Interviewer: A phenylalanine sits on one of this site's helices, with acidic residues close by. It belongs to our target, a carrier domain-containing protein from Bacteroidota: MQLEEVLENVKTVIDNSIGFPAKDIELEQTLFDELGIDSIDLVDILFELEHLYGIELKISDIESQARERLGDQPYEIDGVITPEGLKVISEFMTEVNPEKFVEGLTVHQLVQLFTVHSLCKIVLYRIDEEANKT

The starting design is a 77-residue minibinder: GAAALIAEIRRILAKRIISDADLRELKRLLPQLKAELGNSDTVQKVEYEIFQILMVKDRKQRKDAAAYANGEPPPNN

Predicted complex (target, then binder):
Amino acid sequence: MQLEEVLENVKTVIDNSIGFPAKDIELEQTLFDELGIDSIDLVDILFELEHLYGIELKISDIESQARERLGDQPYEIDGVITPEGLKVISEFMTEVNPEKFVEGLTVHQLVQLFTVHSLCKIVLYRIDEEANKT
Amino acid sequence: GAAALIAEIRRILAKRIISDADLRELKRLLPQLKAELGNSDTVQKVEYEIFQILMVKDRKQRKDAAAYANGEPPPNN
């Protein structure tokens, strides 16, 4: 599955969920701040994408990948991402402005940084994971 | 005020079953909280709470309903 195919489906699902015209959706746009998606909309969008692809989606997959790379080092403490965790997550989330990964960033603030591109990457990751299980 | 809005959001999220009416109420309350507090850390934390709880409760309910309609057994957890 290619990014372009996933992007078109993601745009359509967002448009259907919140009425933001698919033709005006760009990869760089943040889900919450720029598209005006709230957490309730995001749950609905993820469910629709899961149904479309027959997969299970979790925003936490990026954090799980970070925890795997960190091994014994903690990713977060009391909801605050560690300096080691920030380094790893920023290397995964290359679509996000690196200035956003400030010291003291929390897991609830990290979600606010997600872009349309981030969502596409999460979908592609799960599609690849499901393909490798066969 | 903001404290009352947060309390009502959390009351709804604590329900064992979150109905369509509950989801509509959350959709009414959340913009009011944002109007009071802007995109503050408090609002972002409430957004995170909503997302995490709905991903568990509402998503499971929707998956169970879709599986039943297709003649599939419901997934565990």

How do they meet?

Designer: The structures and binding effects are all computed, and no binder has been made or tested. The binder's third helix lies across a hydrophobic patch that includes target V43, L46 and that phenylalanine, F47. Binder lysines and arginines pair with the surrounding acids.

Interviewer: Is the R62I variant going to bind worse?

Designer: Yes, it is predicted to. Binder R62 forms a salt bridge with target D44 and rests on F47, whereas isoleucine makes no lasting contact. Binder M55 picks up F47, but K63 loses its bridge to target E56. The lost charge pairs probably explain the drop.

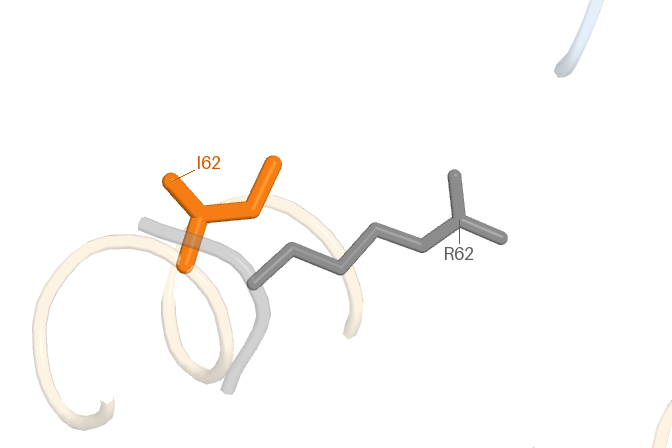
R62I with the old binder laid onto the new pose, the old side chain gray and the new orange; target residues, blue in these close-ups, are too distant to appear. Throughout, dashed lines are the polar contacts of just the one model drawn; the text counts only contacts that most of the models share.

Interviewer: Is Q44I a favourable change?

Designer: It is neutral in the predictions. Binder Q44 touches target Q112, and isoleucine extends that to H108 and Q109. Binder D41 loses its hydrogen bonds to those same residues, so gain and loss may cancel.

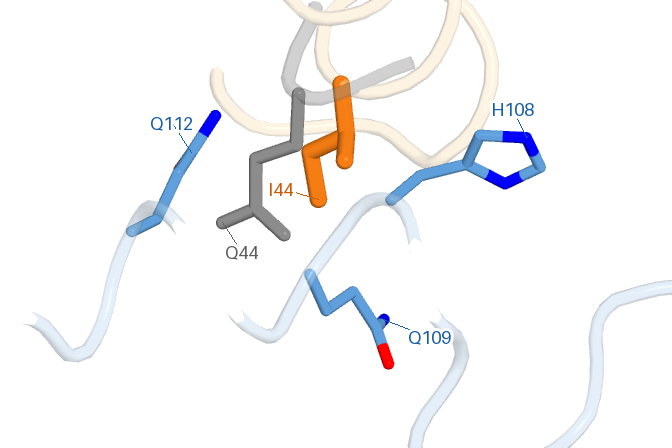
Q44I beside target H108, Q109 and Q112.

Interviewer: Do L26V, Y48F and I50Y together favour or disfavour complex formation?

Designer: They strongly disfavour it, with no reliable pose predicted. In the current lead, binder L26 grazes target I40, Y48 lies against target V107, H108 and V111, and I50 meets target S39. A tyrosine might crowd S39, but no single edit can be blamed.

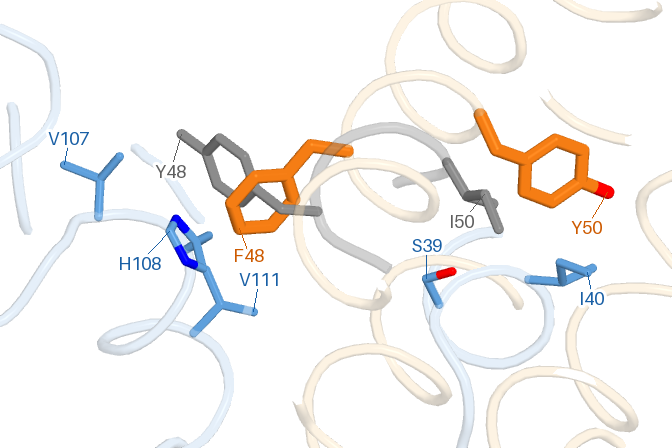
Y48F and I50Y laid onto the earlier design's pose, with target S39, I40, V107, H108 and V111.

Interviewer: Would L30M, Q44H and F51G count as affinity maturation?

Designer: No, predicted affinity falls sharply. Binder F51 nestles among target L42, V43, L46 and I59, while glycine only brushes S39 and V43. Methionine loses binder L30's contact with target D38, and histidine keeps the one with Q112. Removing the ring from its hydrophobic seat is the likeliest cause, though that edit is not isolated.

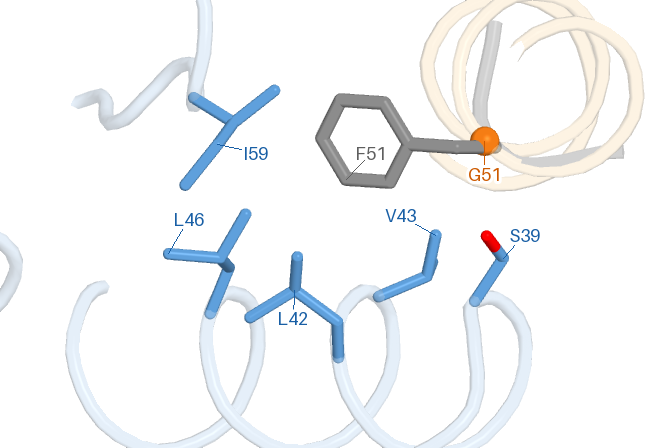
F51G among target S39, L42, V43, L46 and I59.

Interviewer: Does E36I help or harm binding?

Designer: Neither, according to the model. Position 36, in the binder's second helix, has no stable contact as either glutamate or isoleucine.

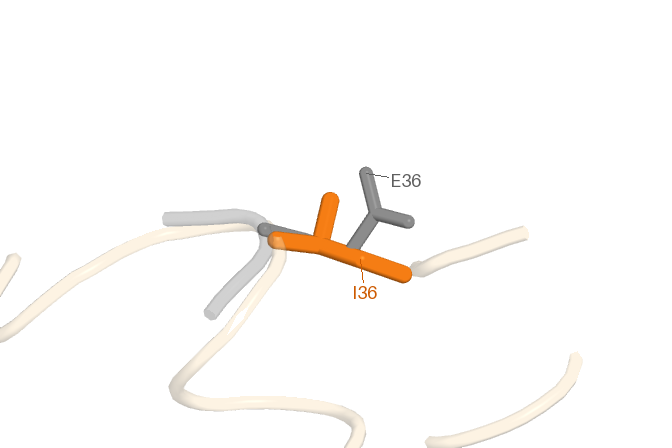
E36I, with no target residue near enough to draw.

Interviewer: Does D64A weaken or strengthen the grip?

Designer: The predicted grip is essentially unchanged. Binder D64 is on the main binding helix, but neither it nor alanine engages the target.

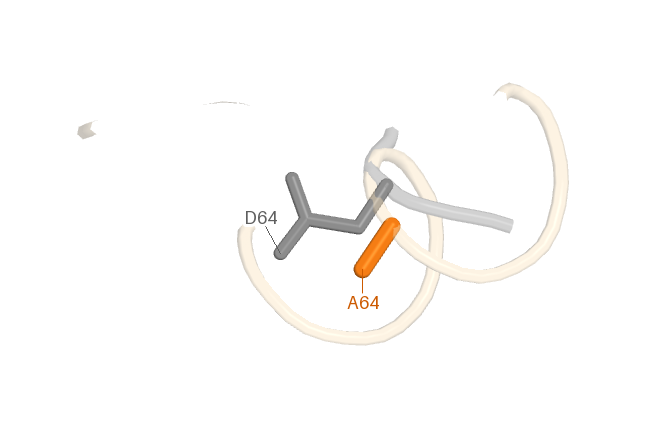
D64A, with no target residue in range.

Interviewer: Will a variant with F51Y, L54F and R59F bind worse?

Designer: Yes, far worse by prediction, and its placement becomes uncertain. The edits add a hydroxyl to binder F51 in its hydrophobic seat, enlarge L54 where it meets target I40 and V43, and remove R59's salt bridges to target E50 and E56. Any of these could contribute.

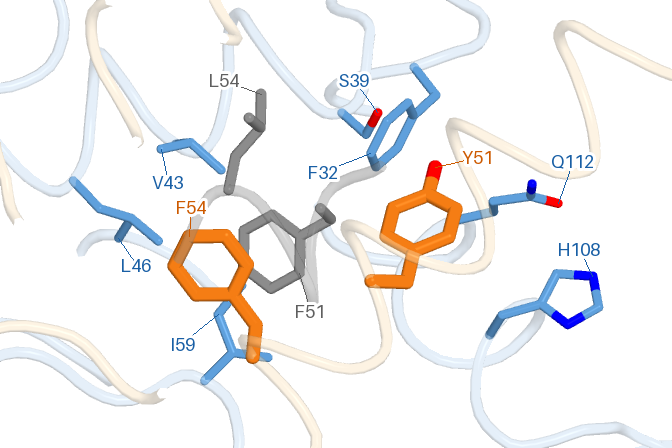
F51Y and L54F, with target residues including S39, V43, L46 and I59.

Interviewer: Are G1S, D20Q and Q44I favourable together?

Designer: The computed effect is neutral. Binder positions 1 and 20 stay clear of the target. I44 again gains target H108 and Q109, while binder D41 loses its hydrogen bonds to them.

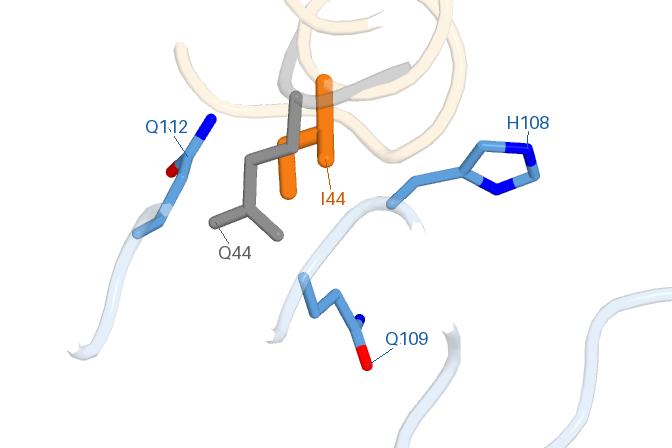
Q44I against target H108, Q109 and Q112.

Interviewer: Is the complex favoured or disfavoured by Q44I, I53V and Y68R?

Designer: Favoured in the predictions, so this becomes the current lead with all three edits. Binder I44 again reaches target H108, Q109 and Q112, but this time D41 keeps its hydrogen bonds. Binder M55 and R59 also settle against target F47. Q44I alone is neutral, and binder positions 53 and 68 make no persistent contact before or after, so any contribution from them is presumably indirect.

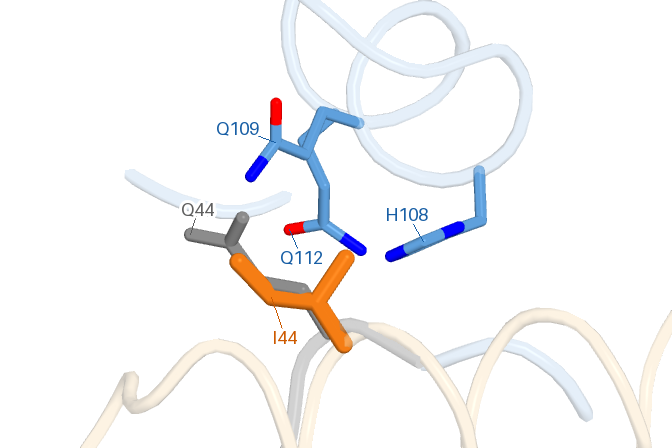
Q44I with target H108, Q109 and Q112.

Interviewer: Do G1S, E36I and D64A mature the new lead's affinity?

Designer: No, predicted affinity stays flat. None of these binder positions engages the target with either side chain.

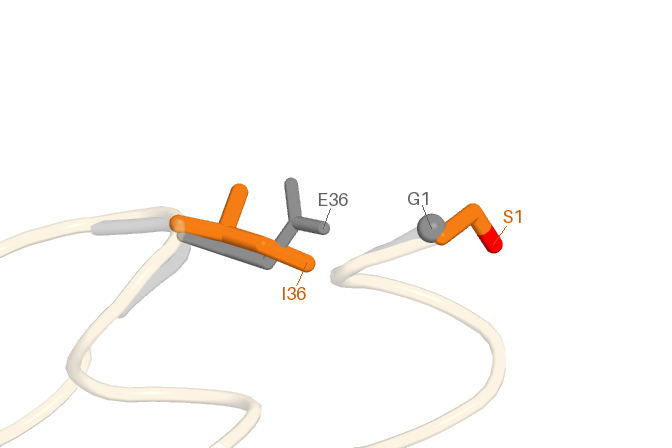
G1S and E36I, with no target residue close enough to show.

Interviewer: Does R62I help or harm on this background?

Designer: It harms predicted binding. Isoleucine now keeps the contact with target F47, but it cannot pair with target D44, and binder K63 again loses target E56. Touching the ring apparently does not replace what arginine offers.

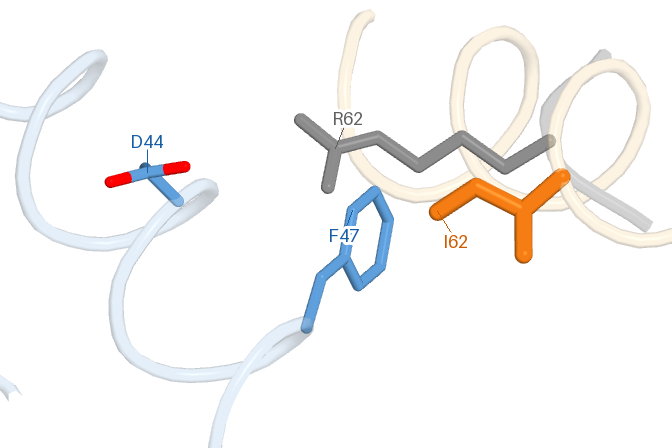
R62I near target D44 and F47.

Interviewer: Does S40T weaken or strengthen the grip?

Designer: Neither, as modelled. This binder loop position makes no lasting target contact, with or without threonine's extra methyl group.

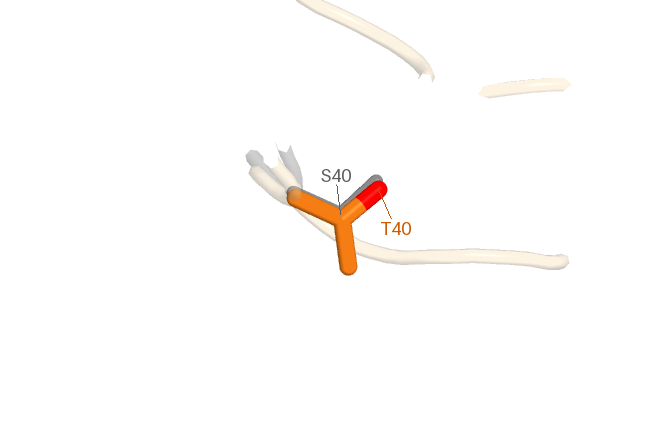
S40T, with no target residue nearby to draw.

Interviewer: Is E36I going to make the current lead bind worse?

Designer: No, it is expected to bind about equally. Binder position 36 remains outside the interface.

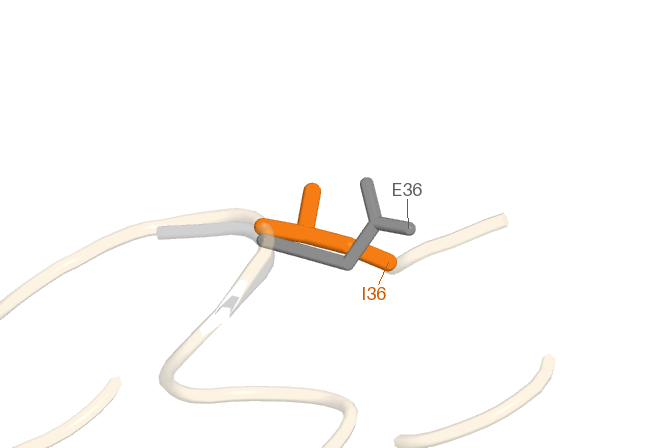
E36I, with no target residue within drawing distance.

Interviewer: Is L26M favourable?

Designer: It is predicted to be neutral. Leucine and methionine both just skim target I40, so one hydrophobic side chain seems to serve as well as the other.

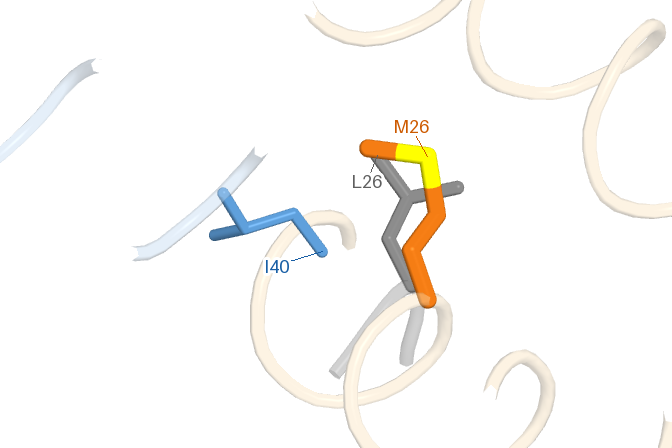
L26M beside target I40.

Interviewer: Does R59I favour or disfavour complex formation?

Designer: It heavily disfavours the predicted complex. Binder R59 lies against target F47, forms salt bridges with E50 and E56, and hydrogen-bonds to the backbone of L57. Isoleucine keeps none of this. As a lone edit, it points to a need for arginine's reach and charged, hydrogen-bonding tip.

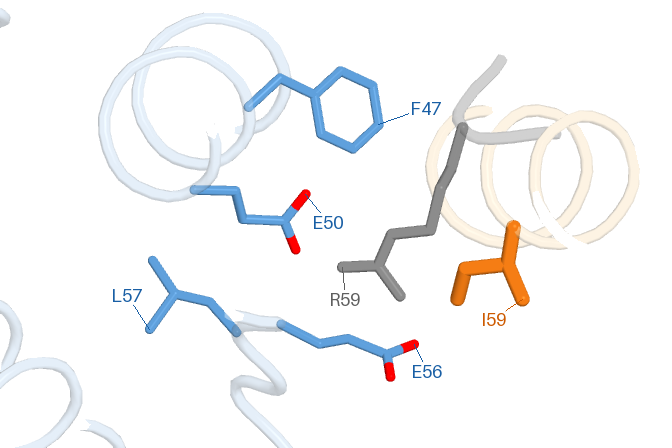
R59I with target F47, E50, E56 and L57.

Interviewer: Would D58L be an affinity-maturing change?

Designer: Yes, predicted affinity improves, and D58L joins the current lead. Both aspartate and leucine touch target F47, but leucine presumably suits an aromatic face better, and it removes a negative charge near an acidic surface. The gain comes even though binder D41 loses its hydrogen bonds to target H108 and Q109, and binder Y48 leaves target V107.

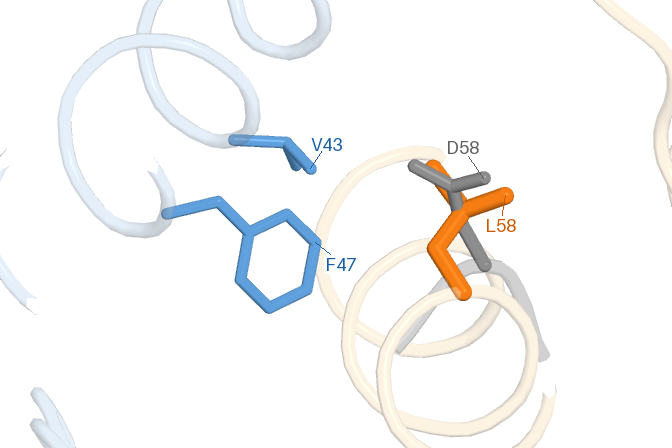
D58L beside target V43 and F47.

Interviewer: Do L26Y, K27A and I44K help or harm?

Designer: They do substantial harm to predicted binding, and the current lead stays. Binder Y26 still meets target I40, but alanine gives up K27's salt bridges to target D38 and D41. Binder K44 touches target Q112 instead of H108 and Q109, and binder E47 loses hydrogen bonds to target S39. New hydrogen bonds elsewhere do not compensate. The lost salt bridges are a plausible cause, but the edits cannot be separated.

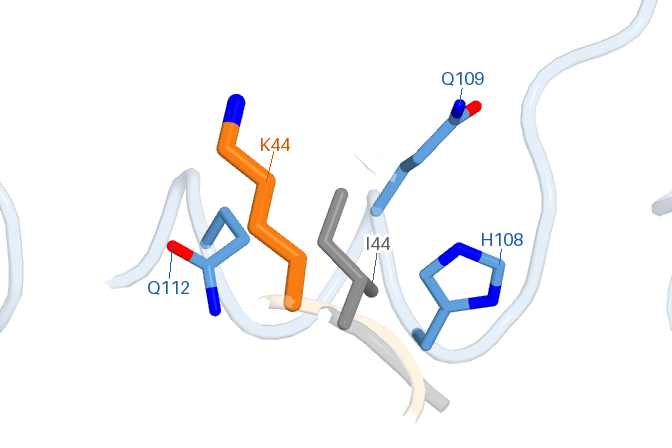
I44K with target H108, Q109 and Q112.

Interviewer: Which design is best overall?

Designer: The one carrying Q44I, I53V, D58L and Y68R: GAAALIAEIRRILAKRIISDADLRELKRLLPQLKAELGNSDTVIKVEYEIFQVLMVKLRKQRKDAAARANGEPPPNN

It is predicted to bind far better than the start, and its interface is modelled with confidence.

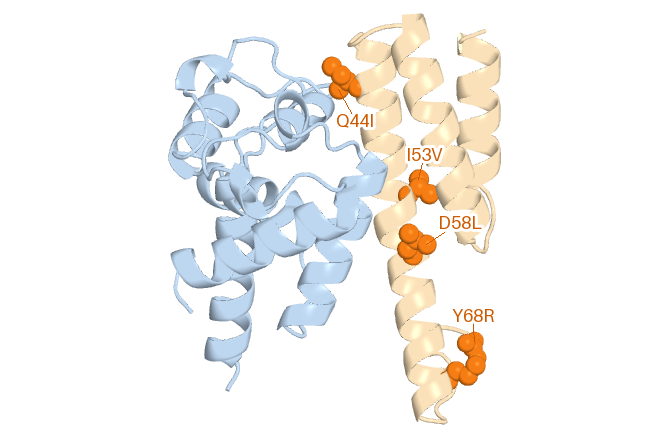
The final complex, with the target pale blue, the binder pale orange and the changed side chains as orange spheres.

Interviewer: What does this target want from a binder?

Designer: The predictions favour a hydrophobic centre with positive charges around it. Binder F51 sits among target L42, V43, L46 and I59, supported by L54 and M55, and leucine is preferred to aspartate at binder position 58, against target F47.

At the edges, they favour arginine at binder 59, reaching target E50 and the L57 backbone, and at 62, although its bridge to target D44 is absent from the final model. Binder K27 pairs with target D38 and D41, and K63 with target E56. Binder E47 hydrogen-bonds to target S39, while I44 and Y48 cover target H108.

Avoid replacing either of those arginines with isoleucine. Be wary of altering binder F51 or K27, or adding aromatic bulk at 50 or 54, though that evidence comes only from combined edits. The edits tried at binder positions 1, 20, 36, 40 and 64, away from the interface, make little predicted difference.